Target, a DUF1353 domain-containing protein from Lentisphaerota: MKIDVHKEDDRGNVYTLLEPLEYMGLTIPAGFESDGASVPRFFWQLVFPPGDSKALHAAFVHDYIYRTHPAGWTRADADKAFRELLIAGGIPARRANLAYYGVRWFGGGSWKEGKK

Starting antibody Fv: VH: QVQLQQSDAELVKPGASVKISCKASGYNITSGLLHWAKQKPEQGLEWIGYIIPSKGETKYNEKFKGKATLTADKSSSTAYMQLNSLTSEDSAVYFCKRNEDKHWGQGTTLTVSS VL: DIQMTQSPASLSVSVGETVTITCRASENIHNYVAWYQQKQGKSPQLLVYAATNLEDGVPSRFSGSGSGTQYSLKINSLQSEDFGSYYCQHEYTLDWTFGGGTRLEIK

The site lay mostly on strands and loops. At the start, the heavy chain met a strand bearing Asp4, His6 and Glu8, along with Thr16, Leu18, Gly31 and Glu33. The light chain covered a largely nonpolar patch of Leu18, Pro20, Pro29 and Ala30, and hydrogen-bonded to Thr27, Tyr64 and Lys115.

Antibody residues carry the prefix H: (heavy) or L: (light) and are numbered sequentially along each chain; target residues have no prefix. All structures and outcomes here came from a predictive model, and real binding may differ. Each mutant was built on, and compared with, the best design so far, called the incumbent.

## Mutant 1: CDR-H1 and CDR-H3

H:N28Q, H:T30S and H:E100R together ranked higher than the start. H:Glu100 had pressed against Glu33, acid against acid, whereas H:Arg100 made no lasting contact. H:Gln28 only grazed Asp9, and H:Ser30 grazed His6 and Lys7. Relief of charge repulsion was a plausible reason, though no edit was isolated. All three were carried forward.

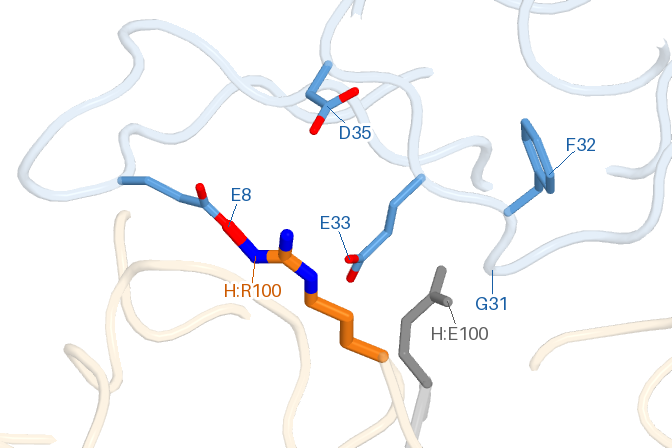
H:E100R near Glu8, Gly31 and Glu33, with the old side chain gray, the new one orange and target residues blue. Dashes in these pictures mark polar contacts in a single prediction; a bond that most other predictions lack is treated as absent in the text.

## Mutant 2: CDR-H2

H:S54R left the ranking about level. Where serine had skimmed the strand, arginine formed a salt bridge with Asp4 and a hydrogen bond to the Val5 backbone. Nearby packing rearranged: contacts with His6 and Leu18 were gained, but H:Ser31 left Glu8 and H:Lys55 stopped packing on Asp4. Gains and losses may have cancelled, and the incumbent stayed.

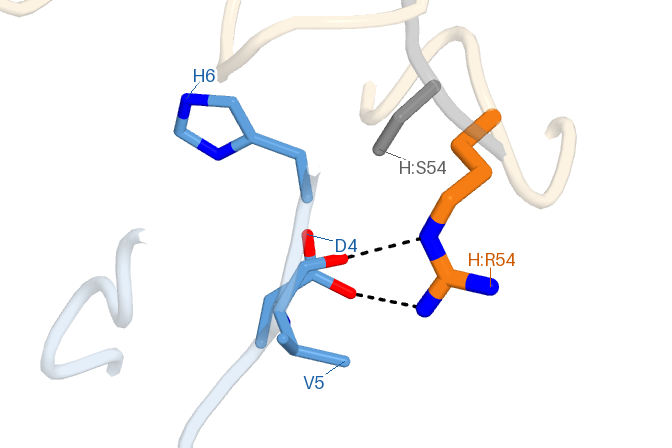
H:S54R beside Asp4, Val5 and His6.

## Mutant 3: CDR-H1, CDR-H2 and CDR-L1

The calculation showed no real preference for or against H:Q28N, H:T58S and L:Y32N, which were not kept. L:Tyr32 had hydrogen-bonded to Tyr64 and the Thr27 backbone; the shorter asparagine retained only the packing on Pro29, which H:Arg100 now also touched. The edited heavy-chain residues made no firm contact. The tyrosine's hydrogen bonds therefore seemed dispensable.

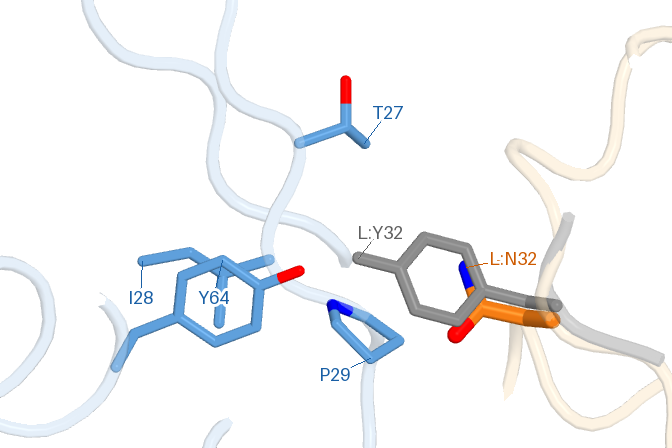
L:Y32N with Thr27, Pro29 and Tyr64.

## Mutant 4: CDR-H1

H:L33F made no appreciable difference in silico. Leucine had rested on Thr16, and the larger ring reached Asp4 and Leu18 as well. There was evidently room for an aromatic, but the extra contact brought no predicted benefit, so leucine stayed.

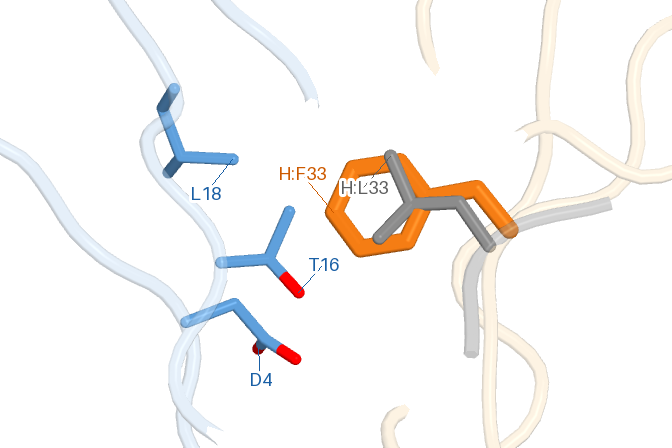
H:L33F among Asp4, Thr16 and Leu18.

## Mutant 5: CDR-L1 and CDR-L3

L:Y32H with L:Y92L came out ahead in the prediction and became the incumbent. L:His32 kept the hydrogen bond to the Thr27 backbone and the packing on Pro29, but gave up Tyr64. L:Leu92 still lay on Pro20 and bonded backbone to backbone with Ala30. Neither packed against Thr27 as the tyrosines had. Smaller side chains may have fitted this patch more easily, but the contacts alone did not explain the gain.

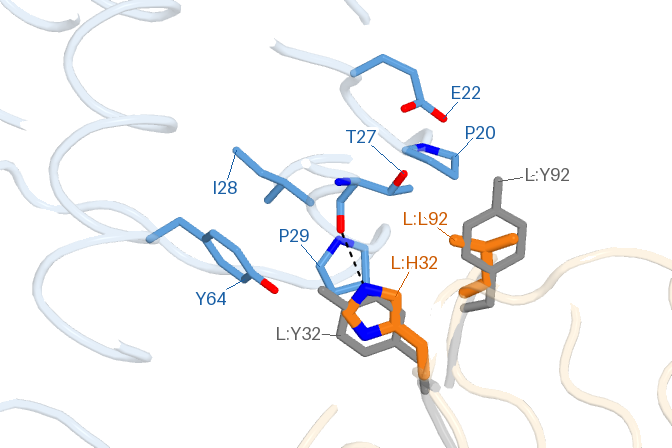
L:Y92L and L:Y32H around Pro20, Thr27, Pro29 and Tyr64.

## Mutant 6: CDR-H1 and CDR-L3

H:S30Y, L:T93I and L:L94Y were strongly disfavored by the calculation and were dropped. The model could not place the antibody reliably, so new contacts could not be read. In the incumbent, L:Thr93 sat on Pro20, L:Leu94 lay against Leu18 and Ala30, and H:Ser30 brushed His6. Every edit added bulk, making crowding a possible cause.

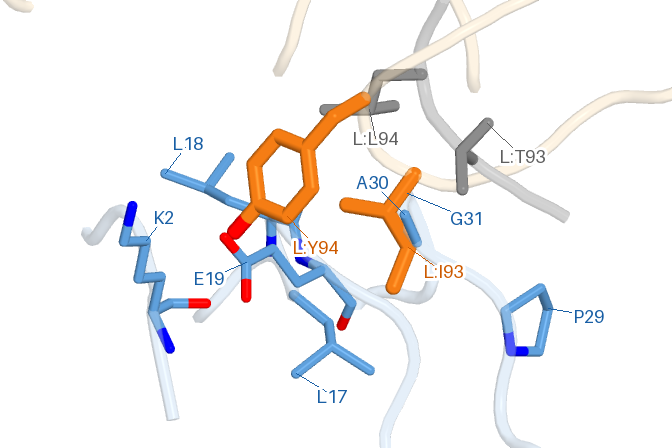
L:L94Y and L:T93I, laid onto the incumbent's pose, near Leu18, Pro29 and Ala30.

## Mutant 7: CDR-L3

With L:L92M and L:L94A, predicted affinity decreased sharply. The antibody adopted a different pose, with L:Met92 on Arg67 and L:Ala94 on Gly31, in place of the leucines' contacts with Leu18, Pro20 and Ala30. Alanine offers little nonpolar surface and methionine is more flexible than leucine, so either could have loosened the loop's seating. Both leucines were retained.

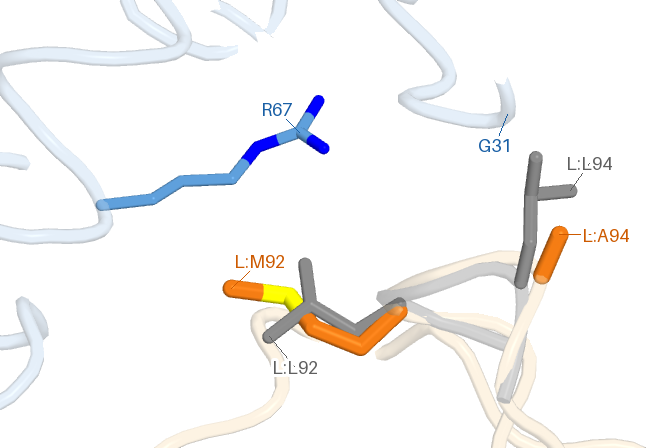
L:L92M and L:L94A by Gly31 and Arg67, with the old binder laid onto the new pose.

## Mutant 8: CDR-H2, CDR-L1 and light framework

The combination of H:S54F, L:H30Y and L:Y49R ranked far lower and was discarded. No trustworthy pose emerged. The edits replaced L:His30, which hydrogen-bonded to Thr27, and put a nonpolar ring beside the charged Asp4; L:Tyr49 had by then lost its steady contact with the target. Which edit mattered remained unknown.

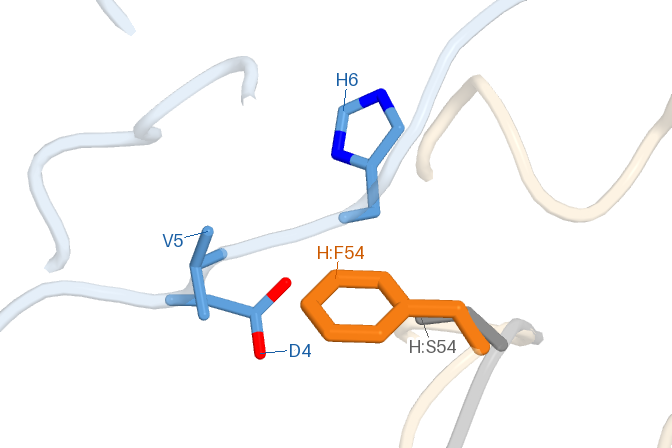
H:S54F, laid onto the incumbent's pose, beside Asp4, Val5 and His6.

## Mutant 9: CDR-L3

L:L94F alone underperformed in silico. Phenylalanine kept leucine's contacts with Leu18 and Ala30 and added Gly31, but L:His30 lost its hydrogen bond to Thr27. The ring may have nudged the light chain out of position, suggesting that size mattered here as well as hydrophobicity. Leucine stayed.

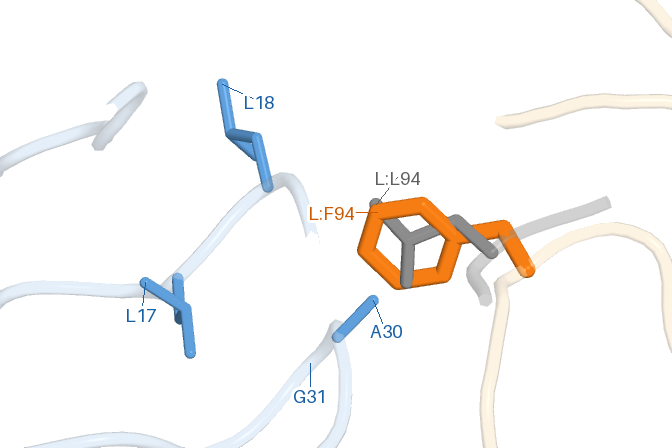
L:L94F against Leu18, Ala30 and Gly31.

## Mutant 10: CDR-H2 and light framework

H:K55H and L:Y49Q came out far behind in the prediction, leaving the incumbent in place. The complex could not be modelled with confidence. H:Lys55 had formed a salt bridge with Asp4, which a shorter, mostly neutral histidine would struggle to replace. That was a likely cost, but L:Tyr49, despite lacking a steady target contact, might have supported the neighboring loops.

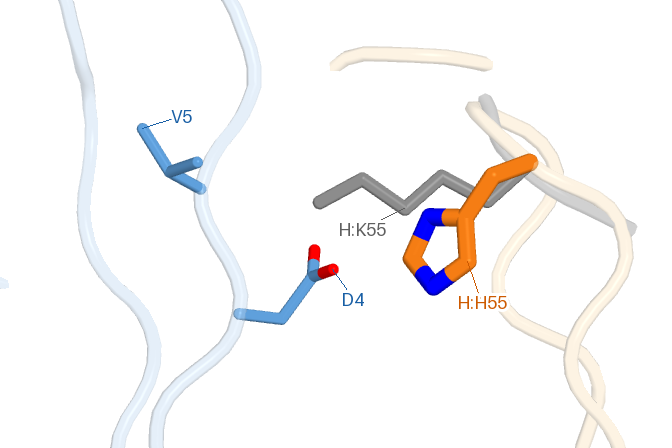
H:K55H, laid onto the incumbent's pose, near Asp4 and Val5.

## Mutant 11: CDR-H1, CDR-L1 and CDR-L3

The calculation heavily disfavored H:L33D, L:H32K and L:L92Y, and none was kept. The binding geometry was left uncertain. Aspartate put a charge where leucine had packed on Thr16, not far from the like charge of Asp4, and lysine replaced a ring resting on Pro29. Burying either charge could be costly. Tyrosine at L:92 had been compatible with the starting pose, making it a weaker suspect.

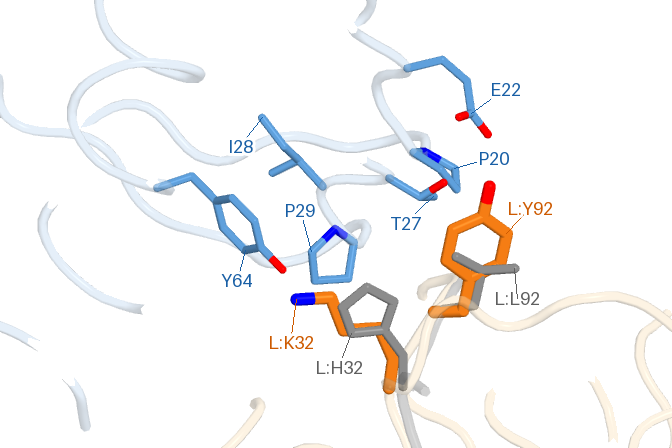
L:L92Y and L:H32K, laid onto the incumbent's pose, near Pro20, Thr27 and Pro29.

## Mutant 12: CDR-H3 and CDR-L3

Restoring two starting residues through H:R100E and L:L92Y ranked lower, so the incumbent stood. H:Arg100 had only brushed Gly31 and Phe32, while glutamate packed on Glu33, hydrogen-bonded to its backbone and paired with Arg67. L:Tyr92 kept leucine's contacts and regained Thr27. These added contacts did not account for the decline. An acid beside Glu33 or the bulkier ring may have outweighed them.

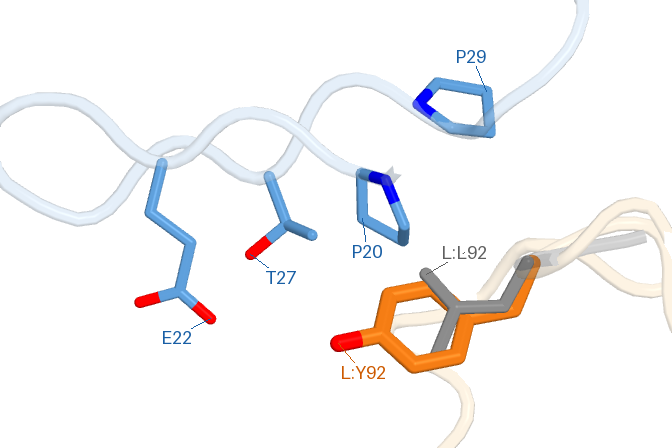
L:L92Y with Pro20, Glu22, Thr27 and Pro29.

## Mutant 13: CDR-H1

Predicted affinity was essentially unchanged by H:Q28S, which was not adopted. Neither glutamine nor serine held a contact with the target. Together with mutant 3, this suggested that H:28 was indifferent among these polar residues.

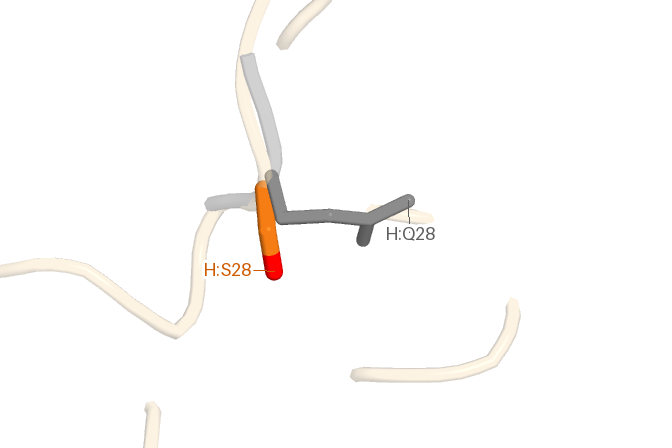
H:Q28S, with no target residue close enough to be drawn.

## Mutant 14: CDR-L3

L:L92Y paired with L:T93G underperformed by a wide margin in silico and was set aside. The pose shifted: both positions left Pro20, L:Tyr92 moved onto Pro29, and L:Gly93 took over the backbone bond with Ala30. The heavy chain gained packing on His6 and Leu18, but the H:Lys55–Asp4 salt bridge, the L:His30–Thr27 hydrogen bond and H:Ser31's contact with Glu8 disappeared. Tyrosine had held the usual position in mutant 12, so the flexible glycine may have let the loop slip.

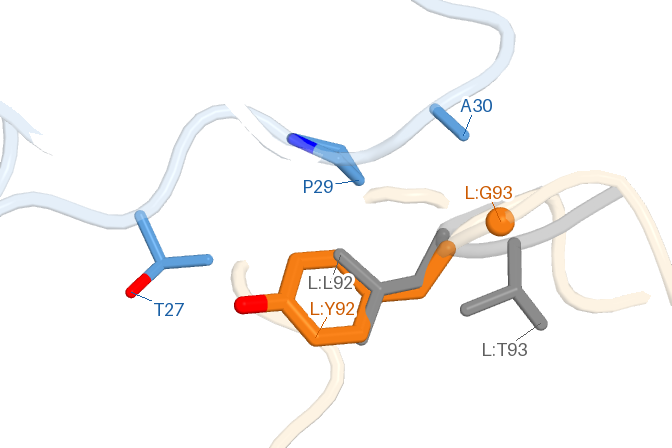
L:L92Y and L:T93G near Thr27, Pro29 and Ala30, with the old binder laid onto the new pose.

## Mutant 15: CDR-H2

H:S54R, now tried on the incumbent carrying L:His32 and L:Leu92, was favored by the calculation and kept. As in mutant 2, arginine turned serine's glancing contact into a salt bridge with Asp4 and a hydrogen bond to the Val5 backbone. This time it also packed on His6, and the only loss was H:Ser31's contact with Glu8. A long cation suits an acid next to an accessible backbone carbonyl, but its value apparently depended on the rest of the interface.

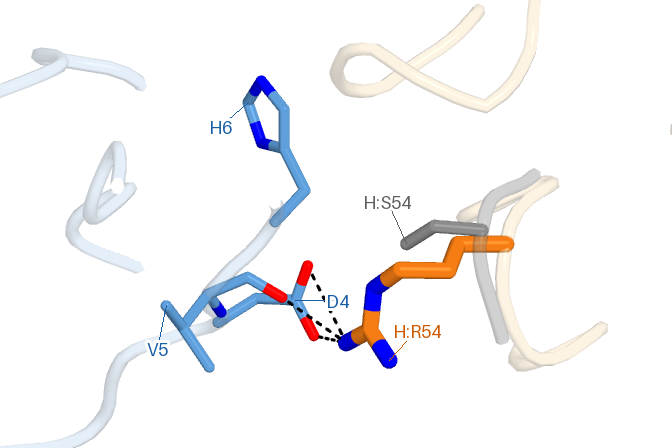
H:S54R alongside Asp4, Val5 and His6.

## Mutant 16: CDR-H3 and CDR-L2

Predicted affinity increased with H:N99Q and L:T52D, and both entered the incumbent. L:Thr52 had made no stable contact, whereas aspartate formed a salt bridge with Lys116 at the end of the target chain. H:Gln99 packed on Gly31 instead of hydrogen-bonding to its backbone as asparagine had. The new charge pair was an appealing explanation, but neither edit was tried alone.

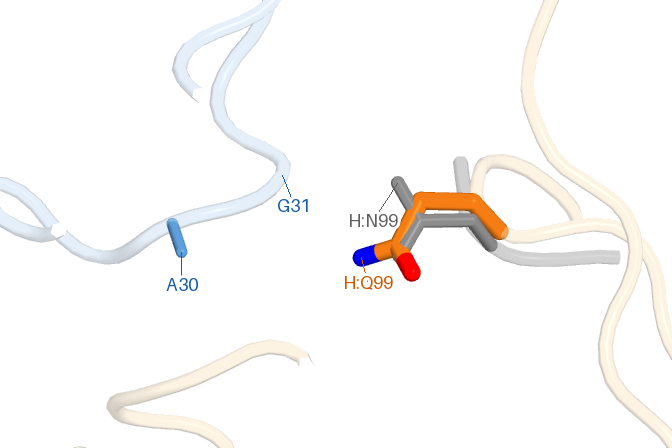
H:N99Q beside Ala30 and Gly31.

## Mutant 17: CDR-H3 and CDR-L2

H:R100G and L:D56N came out behind in the prediction and were not retained. In the incumbent, H:Arg100 now formed salt bridges with Glu8 and Glu33, despite the like charge of Arg11 nearby, and L:Asp56 paired with Lys115. Neither glycine nor asparagine held on to the target. Lost charge pairing probably explained the drop, though each edit's share was unclear.

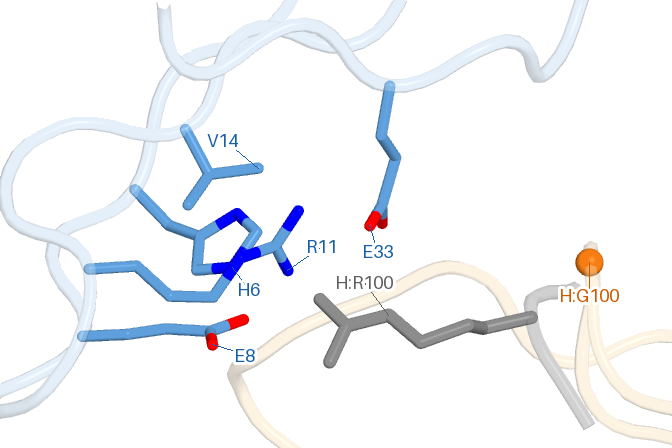
H:R100G near Glu8, Arg11 and Glu33.

## Mutant 18: CDR-H1 and CDR-H2

H:L33M with H:I52H ranked much lower, and the incumbent remained. H:Leu33 had packed on Thr16 and Leu18, and H:Ile52 on Asp4. Methionine and histidine made only faint contact with this surface. Since phenylalanine had been tolerated at H:33, the problem was probably poorer packing rather than a strict need for leucine.

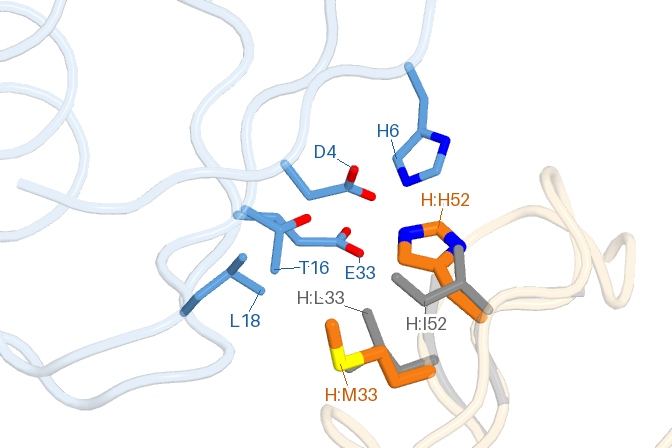
H:I52H and H:L33M near Asp4, His6, Thr16 and Leu18, with the old binder laid onto the new pose.

## The resulting design and the target's preferences

The best design was mutant 16: VH: QVQLQQSDAELVKPGASVKISCKASGYQISSGLLHWAKQKPEQGLEWIGYIIPRKGETKYNEKFKGKATLTADKSSSTAYMQLNSLTSEDSAVYFCKRQRDKHWGQGTTLTVSS VL: DIQMTQSPASLSVSVGETVTITCRASENIHNHVAWYQQKQGKSPQLLVYAADNLEDGVPSRFSGSGSGTQYSLKINSLQSEDFGSYYCQHELTLDWTFGGGTRLEIK

It carried H:N28Q, H:T30S, H:S54R, H:N99Q, H:E100R, L:Y32H, L:T52D and L:Y92L. It ranked far above the start, and its interface was predicted with confidence.

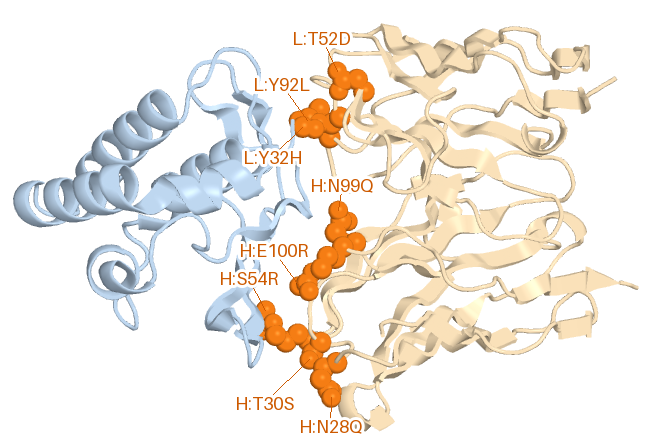
The final complex, with the target pale blue, the binder pale orange and side chains that differ from the start as orange spheres.

The predictions favored snug nonpolar packing flanked by complementary charges. CDR-L3 appeared to set the pose, with L:Leu92 and L:Thr93 on Pro20, L:Leu94 on Leu18 and Ala30, and a backbone bond from L:92 to Ala30. Beside it, the compact polar rings of L:His30 and L:His32 hydrogen-bonded to Thr27. The heavy chain supplied hydrophobic side chains, H:Leu33 on Thr16 and Leu18, and H:Ile52 against Asp4.

Around this packing, the favored design offered long cations to the target's acids: H:Arg54 and H:Lys55 to Asp4, and H:Arg100 to Glu8 and Glu33. Its own acids, L:Asp52 and L:Asp56, met Lys116 and Lys115.

The predictions argued against an aromatic at L:94. Less directly, because the edits came in groups, they discouraged very small residues at L:93 or L:94, charges at H:33 or L:32, and removal of the salt-bridging side chains. Extra contacts alone were a poor guide, and an edit that was neutral in one background could be favored in another.